Substitutions in a minibinder against a bacterial cytochrome c domain protein

The target, a cytochrome c domain-containing protein from Pseudomonadota: MKMTRKAQMVGAMALMTLLAAGPALATDEAALLAESRDAVKQFFGKLKGTLMQGMKAGGPNAAMTVCNTAATGIAKQASASYGGSVGRTSLKLRNTDNAPDAWELGVLESFESRLAAGEDPAKMEHHEVVSMDGKQVFRYMKAIPTAAKPCLACHGEKIDPTVEITLNRLYPEDKARGYTEGQIRGAFTLKKEIQ

The starting binder, 87 residues in four helices: GGMDFFREFFAQDSPEVRELMDFLPDVASSEESQRLLRRFIRVRERARAARRRGGPGSREERRLFRRLYRILERLFLVIEAELFPPQ

The site was largely helical. One side had the target's Phe44, Leu47, Leu51, Met52 and Met55, with Lys48 among them. The other had Val163, Thr166, Leu167, Leu170 and Tyr171, and strands and loops contributed Arg88, Arg94, Lys142 and Phe188. Every structure and binding effect here was predicted by computer, and none was measured. Each candidate was built on and compared with the current lead, initially the starting binder.

Candidate 1, F84M, was predicted to bind far worse. The binder's Phe84, in the loop after helix 4, had rested against the target's Val40, Lys41, Phe44 and Lys142. With methionine there was no reliable pose, so its contacts could not be read. A flat ring can cover both an aromatic neighbour and the hydrocarbon stems of lysines, and a thin, flexible chain probably did that less well.

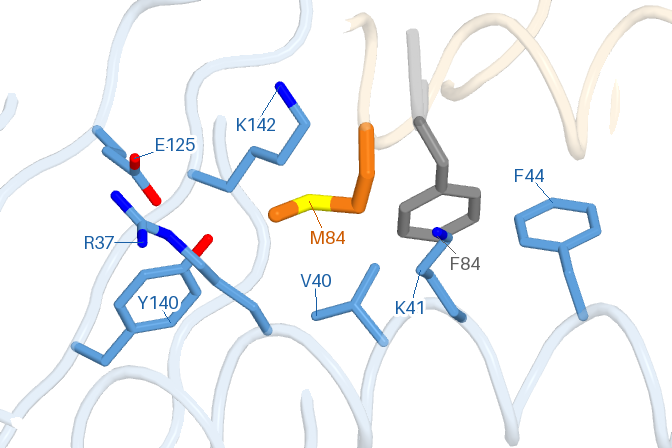
F84M near the target's Val40, Lys41, Phe44 and Lys142, with the old side chain in gray, the new one in orange and target residues in blue. The close-ups each come from a single predicted structure, whose polar contacts are dashed; the description keeps to bonds found in a majority of the models.

Candidate 2 carried F6L, and predicted affinity hardly moved. In helix 1, leucine lay against the target's Met55 just as phenylalanine had, although the binder's Glu19 and Phe23 lost touch with the target's Ala70 and Ala71, respectively. Either greasy side chain seemed adequate here. The lead was unchanged.

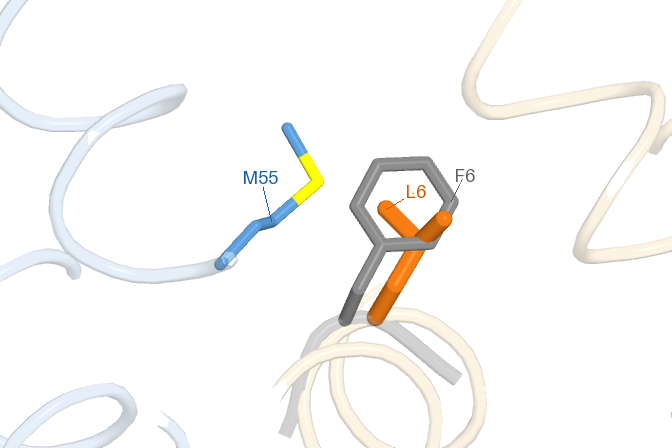
F6L beside the target's Met55.

With G2V/L83F/F84Y, candidate 3, predicted affinity fell sharply. The binder's Gly2 had only grazed the target from Met55 to Gly58. Its Leu83, ending helix 4, had nestled against the target's Phe44 and Phe188 and made a backbone hydrogen bond to Lys142, next to the patch Phe84 covered. The variant could not be placed with confidence. Added bulk at 83 or a hydroxyl at 84 may have disrupted that corner, but no single substitution could be blamed.

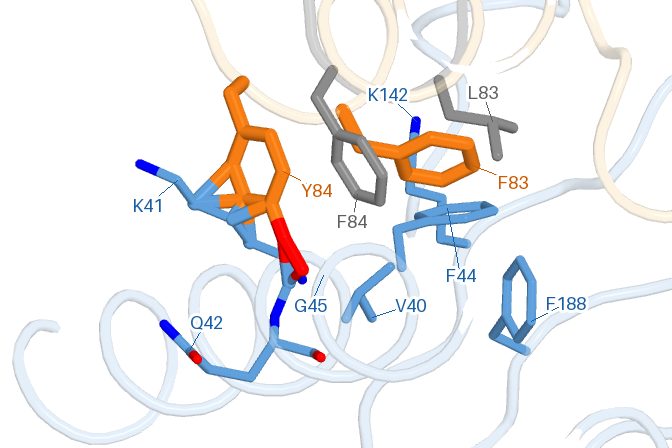
L83F and F84Y among the target's Val40, Lys41, Phe44, Lys142 and Phe188.

Candidate 4, E80F, was expected to hurt badly. Glu80 in binder helix 4 had leaned on the target's Phe44 while forming a salt bridge with Lys48. The model found no trustworthy pose for the variant. Phenylalanine cannot pair with a lysine's charge as a carboxylate does, and its bulk may also have been awkward.

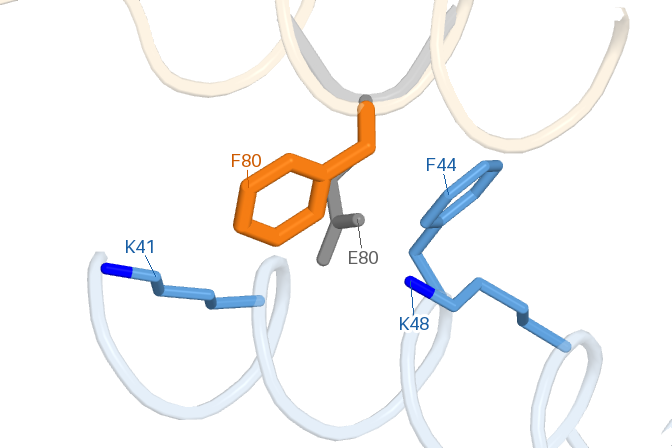
E80F laid onto the earlier design's pose, near the target's Lys41, Phe44 and Lys48.

I41V, candidate 5, left predicted affinity about level and was not kept. Both isoleucine and valine at this position in binder helix 3 touched the target's Thr166 and Leu167. Valine keeps the branched hydrophobic shape with one less carbon, which was apparently enough.

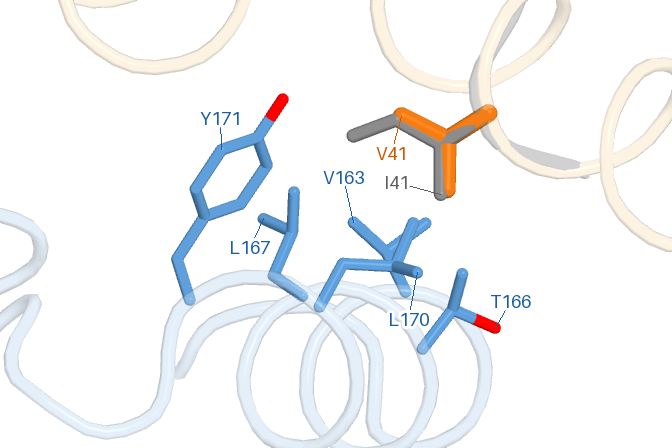
I41V facing the target's Val163, Thr166 and Leu167.

Candidate 6 was E80M, and predicted affinity decreased steeply. The binder's Met80 still lay against the target's Phe44, but the salt bridge to Lys48 was gone. Since a slim, flexible hydrophobe fared badly just as a bulky ring had, the missing negative charge was the likeliest explanation for both results.

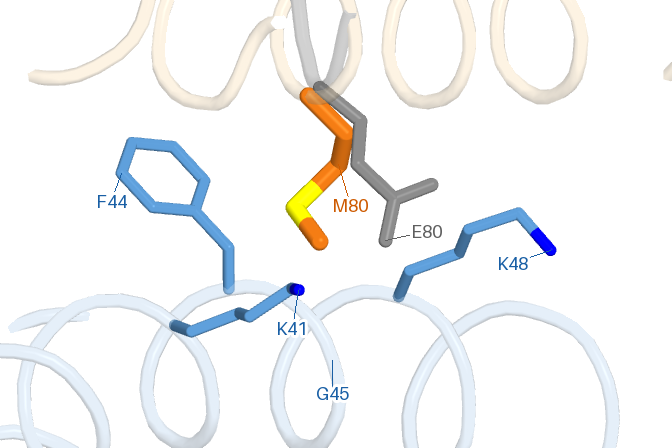
E80M next to the target's Phe44 and Lys48.

Candidate 7 combined E19L/E31D/L77N and was predicted to bind worse. Glu19 in binder helix 2 had touched the target's Ala70 and hydrogen bonded to Thr72, whereas leucine only brushed Ala70 and Gly73. The binder's Asp31 in helix 3 and Asn77 in helix 4 replaced glancing contacts with hydrogen bonds, to the target's Ala148 backbone and Lys48 respectively. Those gains did not save the design. The lost Thr72 bond may have mattered, though other contacts shifted too and the substitutions were not tested separately.

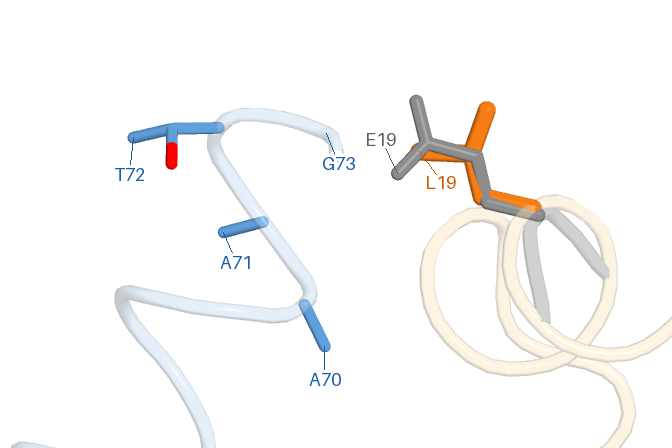
E19L beside the target's Ala70, Thr72 and Gly73.

Predicted affinity also fell for candidate 8, E16R/R42E/E73I. In binder helix 2, Arg16 kept the contact with the target's Ala70 and added Ala71. Reversing the charge at 42 in helix 3 removed a salt bridge to the target's Glu157 and left the Val163 contact. In helix 4, Ile73 met the target's Leu51 and Met55 where glutamate had met Met52. The pose shifted, and the binder's Phe6 came off Met55. The broken ion pair was a plausible cause, but only one of several.

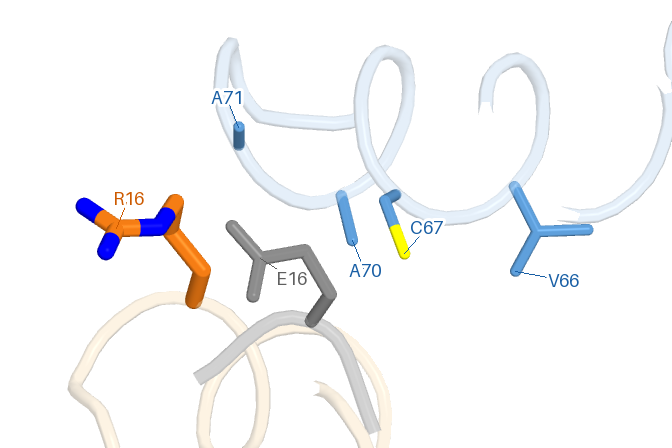
E16R near the target's Ala70 and Ala71.

Candidate 9, F23D, was expected to hurt. Phe23 in binder helix 2 had sat among the target's Phe43, Phe44, Leu47, Ala71 and Arg88. Aspartate formed a salt bridge with Arg88 but gave up the hydrophobic packing, and the binder's Glu19 lost its hold on the target's Ala70 and Thr72. An ion pair at the rim seemed a poor trade for filling a greasy pocket.

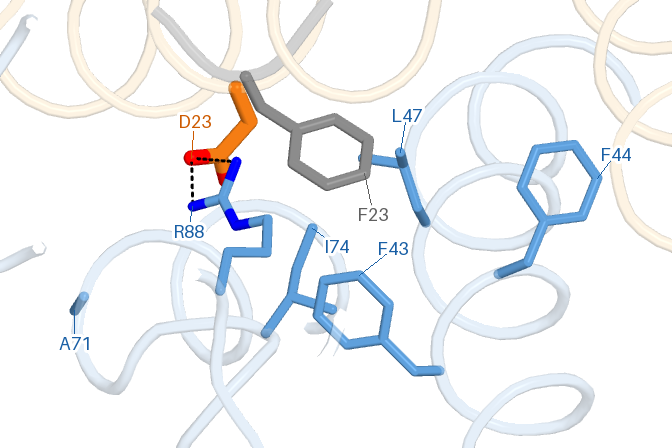
F23D among the target's Phe43, Phe44, Leu47 and Arg88.

For candidate 10, F76W, predicted affinity decreased. Tryptophan in binder helix 4 touched the same target residues as phenylalanine: Phe44, Leu47, Lys48, Leu51 and Met52. The contacts therefore did not explain the result, though the larger ring may have fitted that surface less comfortably.

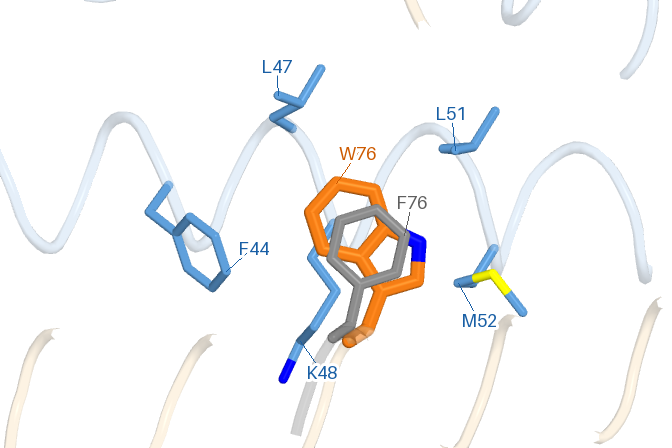
F76W against the target's Phe44, Leu47, Lys48, Leu51 and Met52.

Candidate 11, P25L, was predicted to bind better. Pro25 in binder helix 2 had reached only the target's Tyr171, while leucine also reached Arg94, Leu152 and Leu167. Elsewhere the binder's Asp13 gained a salt bridge to the target's Arg169 and contact with Leu170, and its Arg18 gained a backbone hydrogen bond to Tyr171, though a few packing contacts were lost. The longer side chain probably filled hydrophobic space that proline left open, and removing proline may also have eased the helix. This became the current lead.

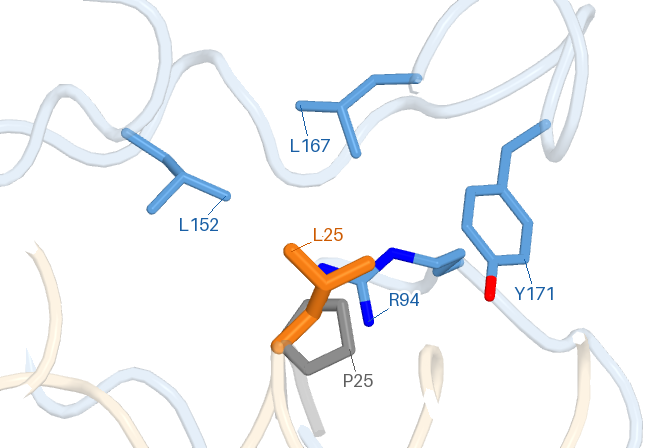
P25L among the target's Arg94, Leu152, Leu167 and Tyr171.

Candidate 12 added Y69F to that lead, with essentially no change in predicted affinity. Tyr69 in binder helix 4 had hydrogen bonded to the backbone of the target's Met52 and lain against Met52 and Lys56. Phenylalanine kept the packing without the bond, so the hydroxyl appeared dispensable. The P25L design remained the lead.

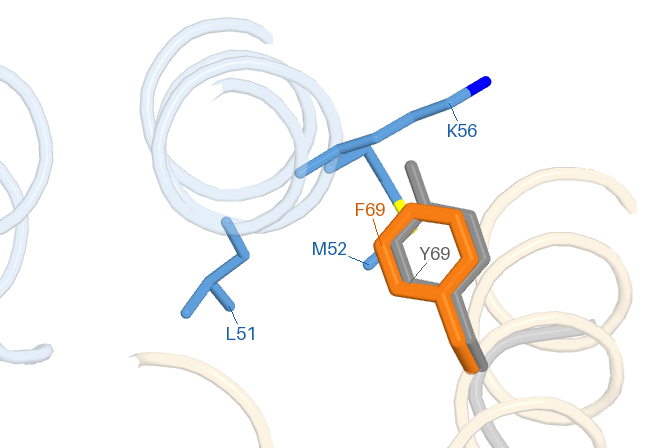
Y69F beside the target's Met52 and Lys56.

D4A, candidate 13, was expected neither to help nor to hurt, and was not carried forward. Neither aspartate nor alanine at this spot in binder helix 1 made lasting contact with the target, which fitted the flat result. A new contact between the binder's Val27 and the target's Phe188 brought no evident benefit.

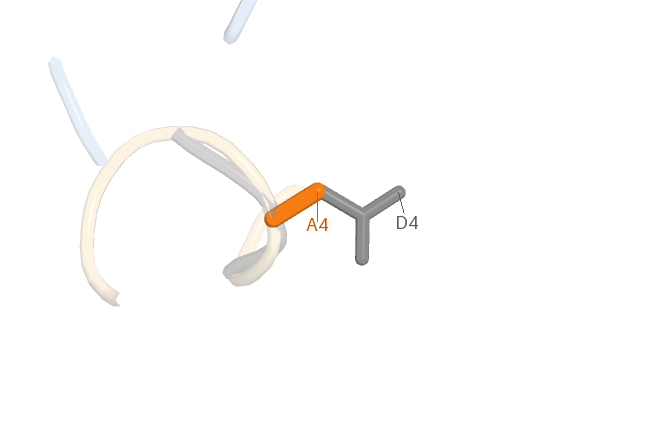
D4A, with no target residue close enough to be drawn.

Candidate 14 carried F23Y/R44D/L83I, and predicted affinity fell a long way. The binder's Tyr23 stayed against the target's Phe43, Phe44, Leu47 and Arg88 but lost the Phe188 contact that phenylalanine made in the current lead. In binder helix 3, Asp44 removed a positive charge near the target's Arg169, yet scarcely reached that residue. Ile83 kept Phe188 and the backbone bond to Lys142 but lost the target's Phe44. Poorer packing around these aromatics may have outweighed any electrostatic relief, though the individual effects were unresolved.

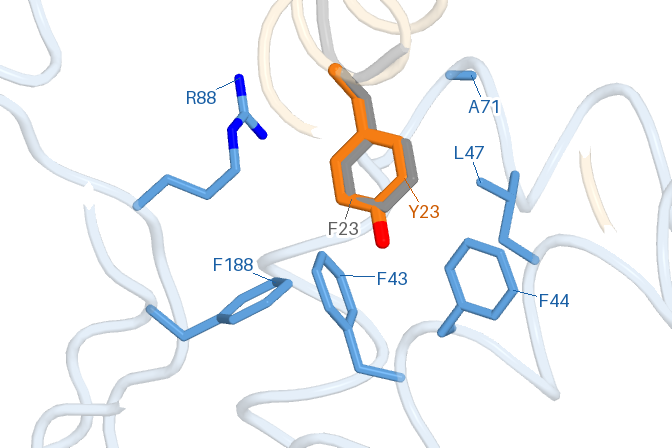
F23Y among the target's Phe43, Phe44, Leu47, Arg88 and Phe188.

With G2N/V17F/Y69F, candidate 15, predicted affinity rose. Asn2 in binder helix 1, like the glycine before it, only skimmed the target near Gly58. Val17 in helix 2 had made no steady contact, whereas phenylalanine settled against the target's Leu170. The binder's Phe69 lost the tyrosine's contacts with the target's Met52 and Lys56 and just grazed Met55, while its Gln34 picked up the target's Ala147. Y69F alone had been neutral, so the new hydrophobic contact at 17 was a reasonable explanation, but V17F was never isolated. All three substitutions were kept.

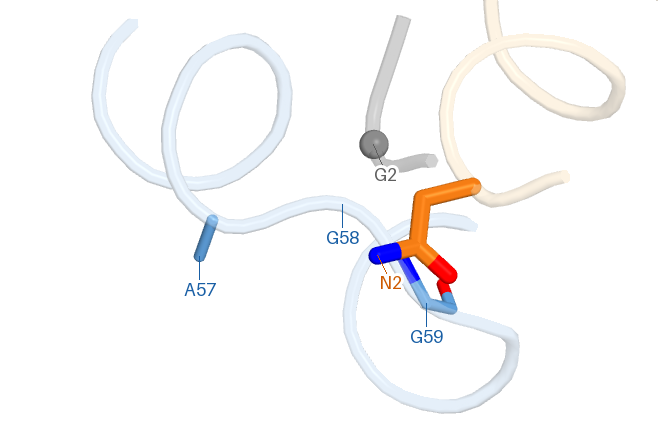
G2N near the target's Ala57, Gly58 and Gly59, with the old binder laid onto the new pose.

That made G2N/V17F/P25L/Y69F the best design overall, with a confidently modelled interface and predicted binding far better than the start.

Its sequence: GNMDFFREFFAQDSPEFRELMDFLLDVASSEESQRLLRRFIRVRERARAARRRGGPGSREERRLFRRLFRILERLFLVIEAELFPPQ

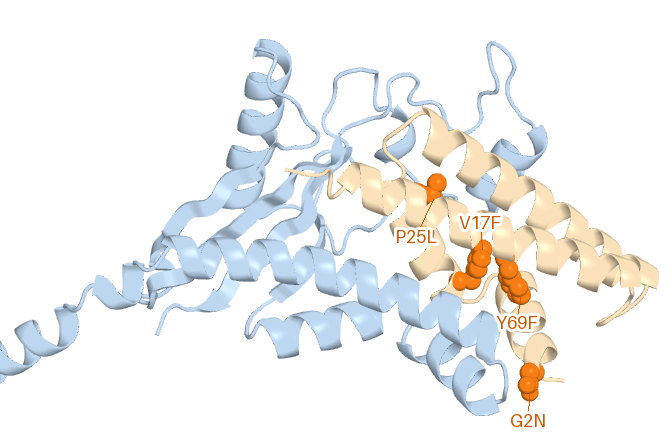
The final complex, with the target in pale blue, the binder in pale orange and the side chains that differ from the start as orange spheres.

For this target, the predictions favored hydrophobic side chains of the right shape around its Phe44: binder Phe23, Phe76 and Phe84, and probably Leu83, which was changed only in combinations. Beside them they favored glutamate at binder position 80, paired with the target's Lys48. On the other side they favored leucine over proline at 25, against the target's Leu167 and Tyr171, and possibly phenylalanine at 17, against Leu170. The binder's Asp22 and Asp26 paired with the target's Arg88 and Arg94 in the final model, but were never varied.

Binder positions 4, 6, 41 and 69 tolerated the modest changes tried. The predictions argued against swapping the charge at 80 for a hydrophobe, putting aspartate into the pocket at 23, enlarging the ring at 76 or replacing the ring at 84 with methionine.